Interviewer: The target is an ATP-binding protein from Eubacteriales, possibly just one domain of it: MERRKEVIEVEAVSGNLDQVTGFVEKQVLQMGCPPKLAMQIILAVEEAFVNVVDYAYAPEIGMCRIAVETAQLDEGRGDAVITFIDSGKAFNPLLKENPDITLSVDERQIGGLGIYMVKEIMDSVTYEYKDAENHLTMVKSW

The starting design is a 73-residue minibinder: DAERRYFIFRAMLSALREDRRRRRRESREDPGESARSADLYEAMVPLVLNFLRDDDVDPDEALREFEEAAERL

Co-folded model of the target and the binder:
């Protein structure tokens, strides 16, 4: 069994999306994540980072720390634990109501679909506010 | 075909990012218009996820469906 943890810290701005998604993609692929699943993880990471950009500091700019823990298990199995950390406004995105897809788009609240898709992709999504930081942790196994 | 699927995924993601940037800009300039600007992103993400999950989906057909859906919105 091999386990790794890698961390980056970037400004929470849309211009850093490629850096963040590329960082996570590299870590999971190196540890045996199937490419098909890696693309789904990238989509979830995209939405998680956009939430930090939109809600943590806006209209100001602050830092986001992304920690990726990966394990390579037997027979091509593994897991990834991805944590987004910011020091912005306390905000639990998991408390948003799931979108009602039977309503017209004009009746739905903007932004609820993004976190819904993160919950659909990942095996587990949890939130904790501690030490004046938002911690959003996403887990996916293969 | 895996390289083609990845290329198509990156194209879809780029389009979603561009749409999100446009919506944010429009919201700052005309707050009353921003609600309509969210429609493309919310409609398109499920299509992207379906493409990513289903190996039987032809990448070129998926891109065409993506583009056609975007035109309708």
């Amino acid at each position: 069994m091999e386990r790794r943890k890698e961390v980056i810290e970037v400004e929470a701005v849309s211009g850093n999306l490629d850096q963040v998604t590329g960082f996570v993609e590299k870590q999971v692929l190196q540890m045996g994540c199937p490419p098909k699943l890696a693309m789904q993880i990238i989509l979830a990471v995209e939405e998680a980072f956009v939430n930090v950009v939109d809600y943590a500091y806006a209209p100001e700019i602050g830092m986001c720390r992304i920690a990726v823990e990966t394990a390579q298990l037997d027979e091509g199995r593994g897991d990834a634990v991805i944590t987004f950390i910011d020091s912005g406004k306390a905000f639990n995105p998991l408390l948003k109501e799931n979108p009602d897809i039977t309503l017209s788009v004009d009746e739905r609240q903007i932004g609820g679909l993004g976190i819904y898709m993160v919950k659909e992709i990942m095996d587990s999504v949890t939130y904790e506010y501690k030490d004046a930081e938002n911690h959003l942790t996403m887990v996916k196994s293969w | 075909d895996a390289e083609r699927r990845y290329f198509i995924f990156r194209a879809m993601l780029s389009a979603l990012r561009e749409d999100r940037r446009r919506r944010r800009r429009e919201s700052r300039e005309d707050p009353g218009e921003s609600a309509r600007s969210a429609d493309l992103y919310e409609a398109m993400v499920p299509l992207v996820l379906n493409f990513l999950r289903d190996d039987d989906v032809d990448p070129d057909e998926a891109l065409r469906e993506f583009e056609e859906a975007a035109e309708r919105l």

How does it sit?

Designer: It lays two helices against a largely helical surface. On the first, Tyr6 and Phe9 rest on target Met39, while a row of arginines meets acidic target residues. On the second, Val45, Leu49 and Leu52 cover nonpolar side chains, including target Met117, Ile121 and Met39. None of these binders has been made or tested, so all structures and binding effects are predictions.

Interviewer: What would you anticipate from S34R in the binder?

Designer: Essentially no change in predicted binding. Ser34, on the second helix, only grazes target Ile110, and arginine finds no lasting partner. The starting design remains the current lead.

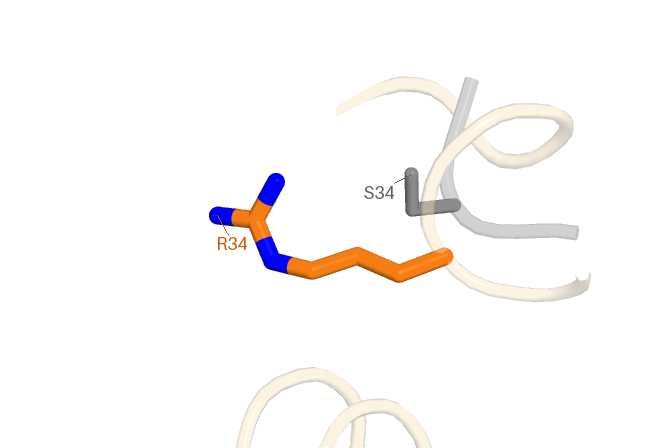
Close-up of S34R, with no target residue near enough to draw; close-ups show old side chains in gray, new ones in orange and target residues in blue. The close-ups each come from a single predicted structure, whose polar contacts are dashed; only those that persist from model to model count as bonds in the text.

Interviewer: Tell me if Y6V+A35F+E42R compromises binding.

Designer: Yes, severely, in the prediction: the mutant has no reliable placement. In the lead, Tyr6 hydrogen-bonds to target Glu25, Glu42 rests on target Leu113, and Ala35 has no stable contact. The three effects can't be separated here.

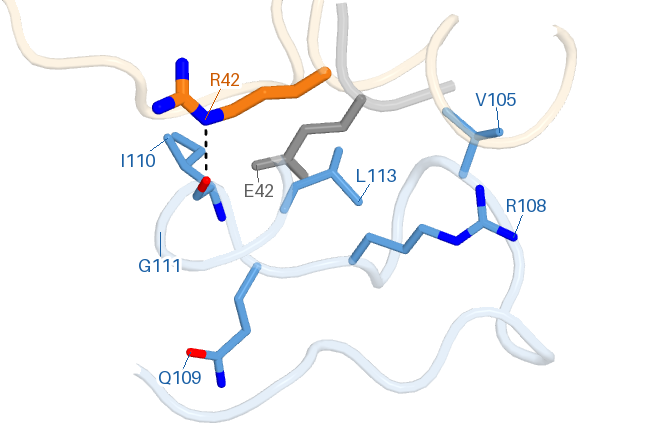
E42R near target Val105, Arg108 and Leu113.

Interviewer: Does R53L reduce the binder's affinity?

Designer: No, predicted affinity increases, and this becomes the current lead. Arg53, late in the second helix, had hydrogen bonds involving backbone atoms with target Lys36 and Glu120. Leucine instead packs against target Gln40. A compact nonpolar side chain may suit this spot better than a flexible charge that is costly to pin down.

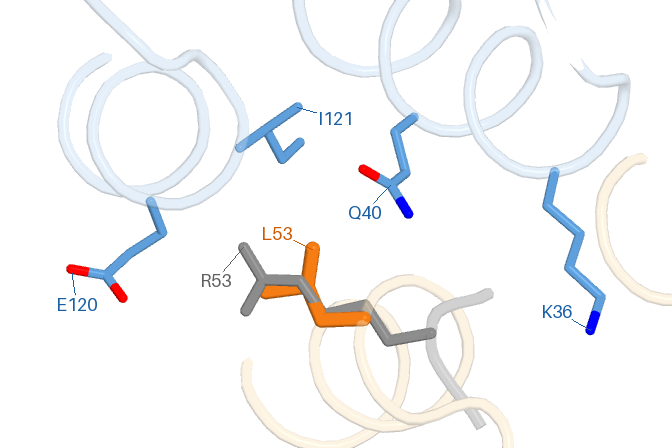
R53L among target Lys36, Gln40, Glu120 and Ile121.

Interviewer: Tell me whether S34V+P46F+D55P affects binding.

Designer: It seems to: modelled binding weakens. Val34 makes no lasting contact, and Phe46 reaches target Ile101. In the binder's loop, proline gives up Asp55's salt bridge to target Lys36. That loss could matter, but so could replacing the second helix's proline with a bulky ring.

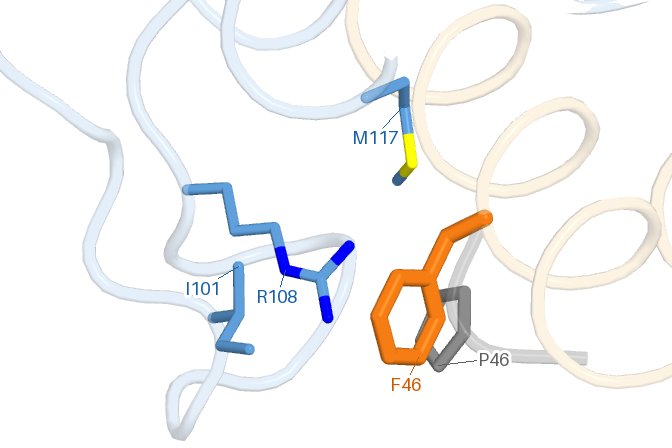
P46F with target Ile101, Arg108 and Met117.

Interviewer: We're deciding which designs to keep. Should A35M+L52I+D55E bind worse than the current lead?

Designer: Yes, it is predicted to. Met35 finds no steady partner, and Glu55 preserves the salt bridge to target Lys36. Ile52 still touches target Met39, Gln40 and Leu43, but loses leucine's backbone hydrogen bond to Gln40, while binder Leu49 leaves target Ile121. Isoleucine's branching close to the backbone may disturb the fit, though it isn't isolated here.

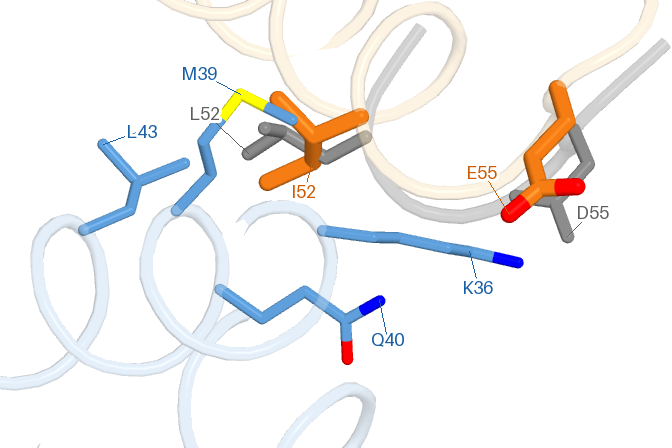
L52I and D55E beside target Lys36, Met39, Gln40 and Leu43.

Interviewer: What would you anticipate from F9L+L13E+R17L?

Designer: A steep predicted decline, with no dependable binding position. This removes Phe9's ring from target Met39 and Ile42, and Arg17's salt bridges to target Asp18 and Glu46. It also puts a negative charge where Leu13 lay against that same glutamate. Any of these first-helix changes could contribute.

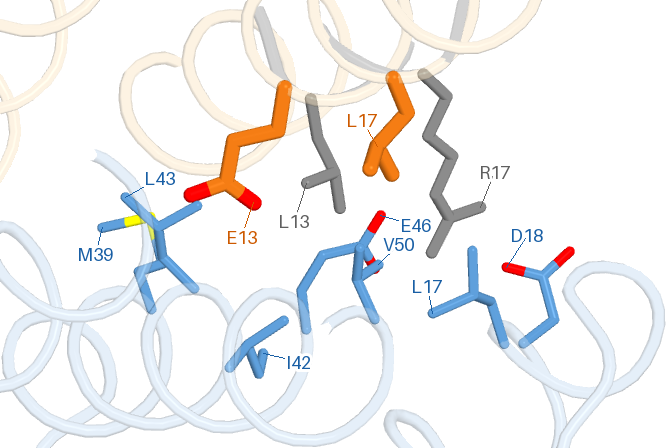
R17L and L13E, overlaid on the earlier design's pose, near target Asp18, Ile42 and Glu46.

Interviewer: Tell me if Y6V alone compromises binding.

Designer: Yes, computed binding is weaker. Valine still touches target Met39 but cannot hydrogen-bond to target Glu25. Binder Arg10 pairs with that glutamate instead, apparently without making up the loss. Tyrosine probably helps by offering both a broad ring and a hydroxyl.

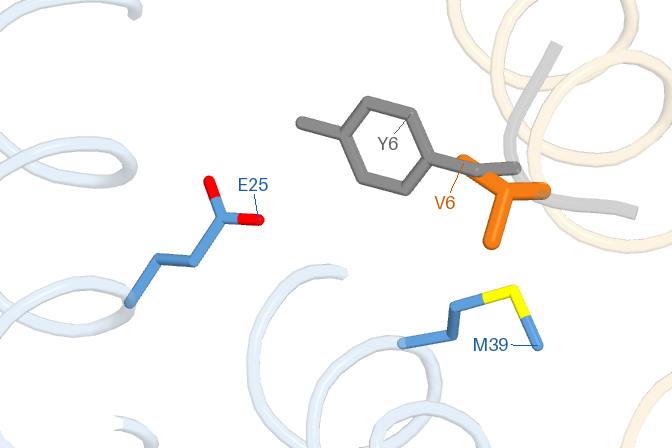
Y6V beside target Glu25 and Met39.

Interviewer: Does F9I+R20H+L52N reduce affinity?

Designer: Yes, predicted affinity falls sharply, and the complex becomes uncertain. Isoleucine lacks Phe9's ring, and histidine is a short, mostly neutral replacement for Arg20, which paired with target Glu46 and Glu47. Asparagine brings a polar group to where Leu52 covered target Met39 and Leu43. No single substitution can be blamed.

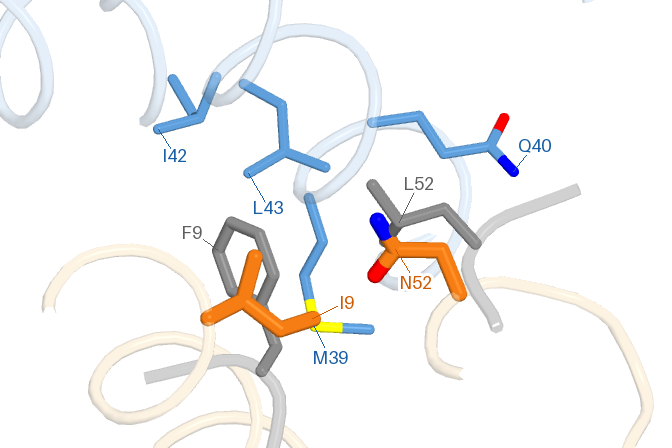
L52N and F9I with target Met39, Gln40, Ile42 and Leu43.

Interviewer: Tell me whether R24N affects binding.

Designer: It doesn't appear to in the prediction, so the lead stays. Arg24, further along the first helix, hydrogen-bonds to target Ser14 and forms a salt bridge with target Asp54. Asparagine keeps neither. These may be exposed contacts, worth little in competition with water.

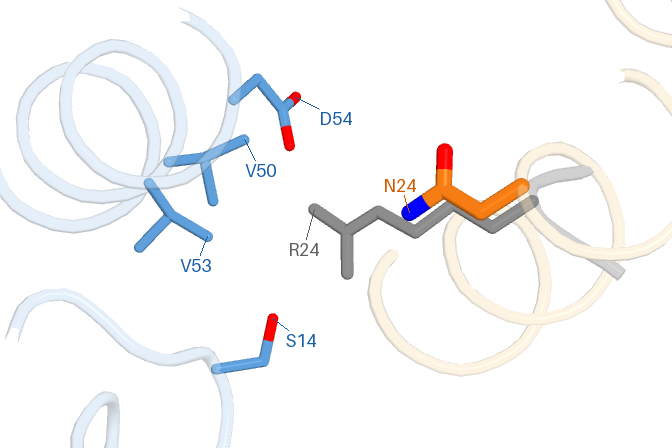
R24N near target Ser14, Val50, Val53 and Asp54.

Interviewer: Should R20Y+R23Y+D55Y bind worse than the current lead?

Designer: Yes, far worse by prediction, with no convincing arrangement on the target. Neutral rings cannot reproduce Arg20's salt bridges to target Glu46 and Glu47, or Asp55's to target Lys36. Arg23, which lay against target Ile110, changes too, so the cause is unresolved.

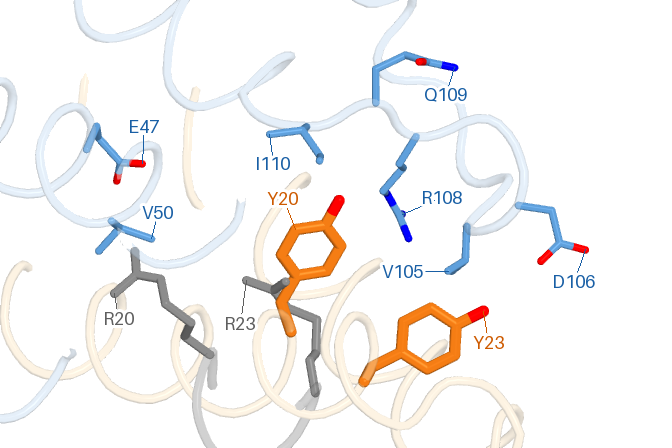
R20Y and R23Y near target Glu47, Val50 and Ile110.

Interviewer: What would you anticipate from R20K?

Designer: A large predicted decline, again without a trustworthy pose. Lysine keeps the positive charge, so charge alone seems insufficient. Arginine's longer reach and flat, forked tip probably let it engage target Glu46 and Glu47 while lying against Val50.

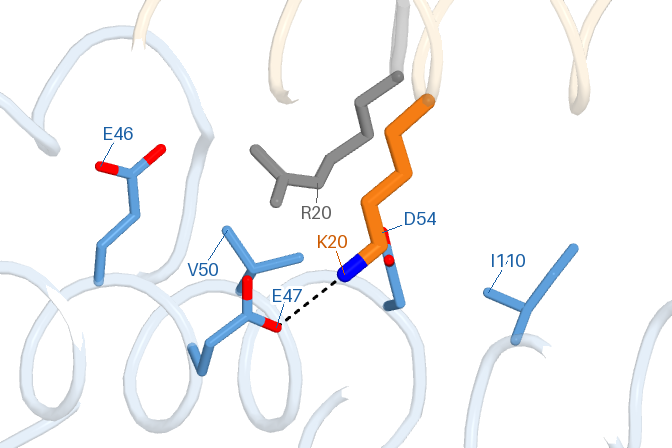
R20K with target Glu46, Glu47 and Val50.

Interviewer: Tell me if L53Q compromises binding.

Designer: Yes, the model has it binding less well. Leucine's packing on target Gln40 gives way to glancing contacts with that residue and target Lys36, Glu120 and Ile121. Since leucine also beats arginine, nonpolar packing seems to be what counts here.

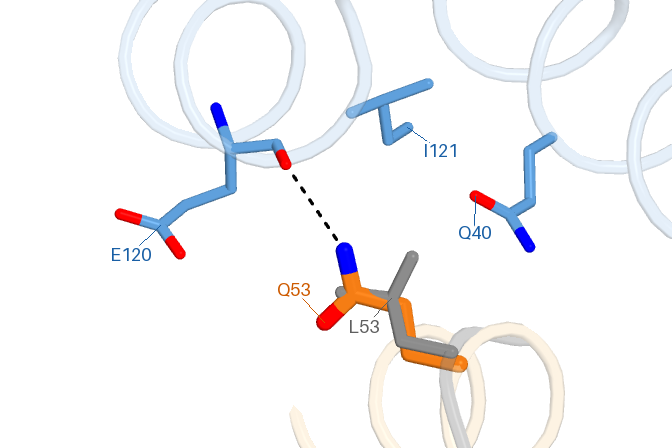
L53Q near target Gln40, Glu120 and Ile121.

Interviewer: Does F9L alone reduce affinity?

Designer: Yes, predicted affinity decreases. Leucine keeps target Met39 but loses Ile42, and the binder shifts. Its Leu13 moves from target Glu46 to Leu43, its Arg20 loses Glu46, and its Leu53 leaves target Gln40. The larger ring appears to seat the whole binder.

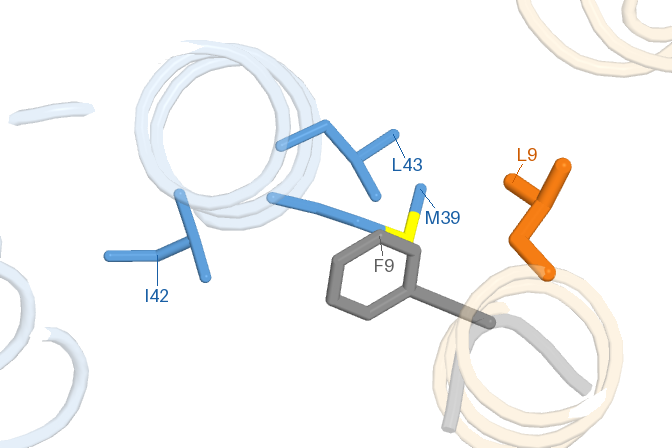
F9L beside target Met39, Ile42 and Leu43.

Interviewer: Tell me whether L52F affects binding.

Designer: It seems to: modelled binding weakens greatly, and no reliable pose emerges. Leu52 nestles against target Met39, Gln40 and Leu43. Phenylalanine is also nonpolar, so its size and rigid shape are the likely trouble.

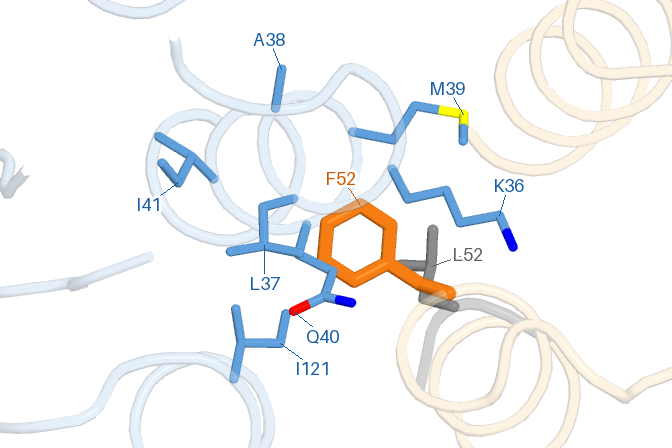
L52F, overlaid on the earlier design's pose, near target Lys36, Met39, Gln40 and Ile121.

Interviewer: Should R10Y+R23Y+V45A bind worse than the current lead?

Designer: No, it is predicted to bind better and takes over as lead. Tyr10 trades a salt bridge with target Asp18 for a hydrogen bond to target Glu25, while Tyr23 lets go of target Ile110. Ala45 touches target Leu113 as well as Met117, and binder Pro46 now reaches Leu113 too. The smaller side chain may let the second helix settle closer, but the credit belongs to the combination.

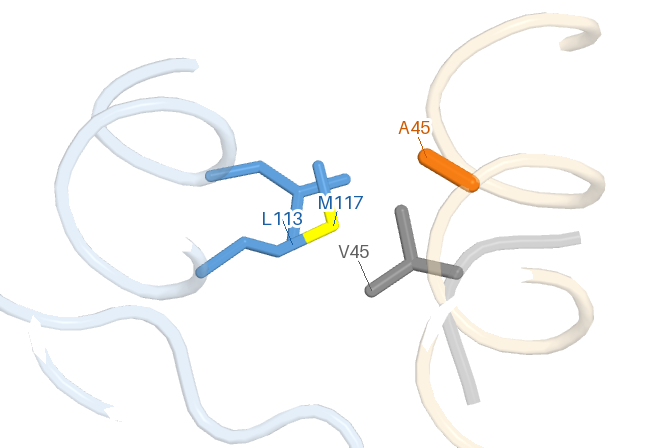
V45A against target Leu113 and Met117.

Interviewer: What would you anticipate from L13K?

Designer: A major predicted decline, with no credible placement. Leu13 lies against target Glu46, so a positive charge might look attractive. But target Ile42 and Leu43 are close by, and lysine may be burying its charge where a nonpolar side chain belongs.

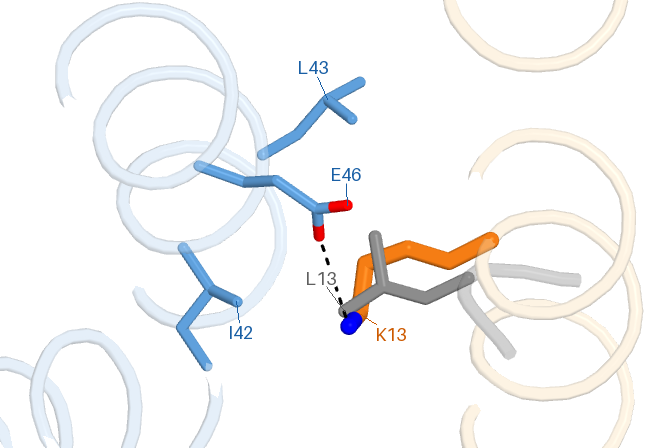
L13K near target Ile42, Leu43 and Glu46.

Interviewer: Tell me if D39A compromises binding.

Designer: It doesn't; it strengthens predicted binding and becomes the current lead. Asp39, on the second helix, touches target Val105 but sits near target Asp106, another negative charge. Alanine only brushes Val105, so the gain probably comes from relieving repulsion.

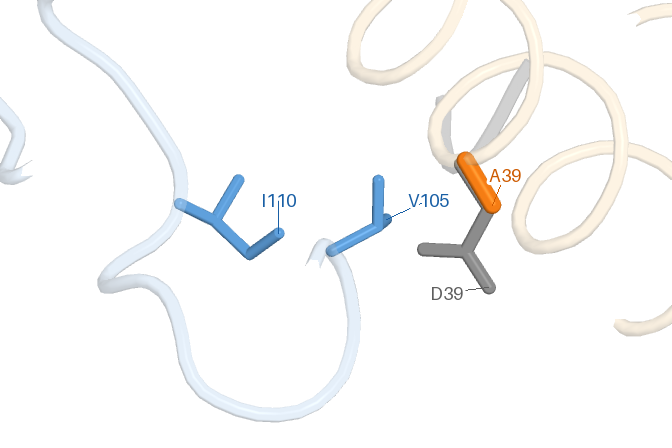
D39A near target Val105 and Ile110.

Interviewer: Does P46F alone reduce affinity?

Designer: Yes, predicted affinity drops markedly. Phenylalanine reaches target Ile101 but gives up proline's contact with target Leu113. Binder Tyr41 also loses Leu113, binder Glu42 loses target Val105, and binder Arg20 switches from target Glu47 to Glu46. The ring seems to unsettle the surrounding fit, consistent with the earlier mutant carrying it.

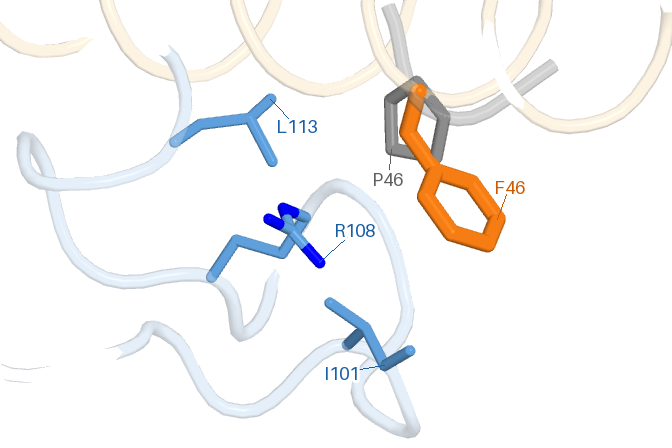
P46F with target Ile101, Arg108 and Leu113.

Interviewer: Which design comes out best?

Designer: The one carrying R10Y+R23Y+D39A+V45A+R53L. It is predicted to bind far better than the start, with a confidently modelled interface.

Its sequence is: DAERRYFIFYAMLSALREDRRRYRRESREDPGESARSAALYEAMAPLVLNFLLDDDVDPDEALREFEEAAERL

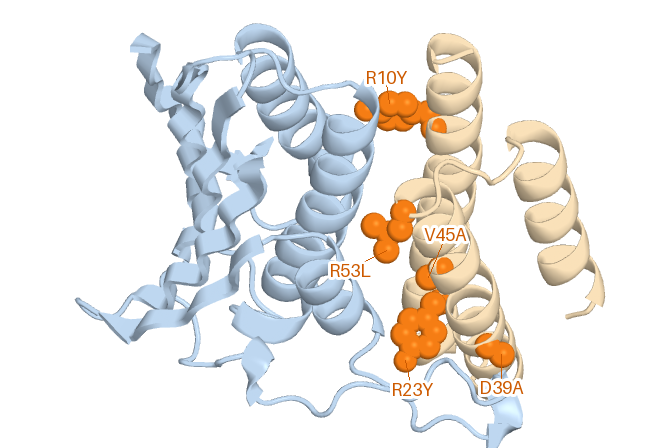
The final complex, with the target pale blue, the binder pale orange and side chains that differ from the start as orange spheres.

Interviewer: So what does this target want from a binder?

Designer: On the first helix, the predictions favor Tyr6 and Phe9 over target Met39, nonpolar Leu13, and specifically arginine at 20, facing target Glu47. Binder Arg17, paired with target Asp18 and Glu46, and Tyr10, bonded to target Glu25, belong to the best interface, though neither was changed alone. Binder Arg24 appears dispensable.

On the second helix, they favor compact Ala45 and Pro46 against target Leu113, with the alanine supported only in combination, and leucines at 52 and 53 around target Gln40. Binder Leu49 covers target Met117 and Ile121, while binder Glu42 and Asp55 pair with target Arg108 and Lys36.

They argue against shrinking the binder's rings at 6 and 9, lysine at 13 or 20, phenylalanine at 46 or 52, polar side chains at 53, and a negative charge at 39.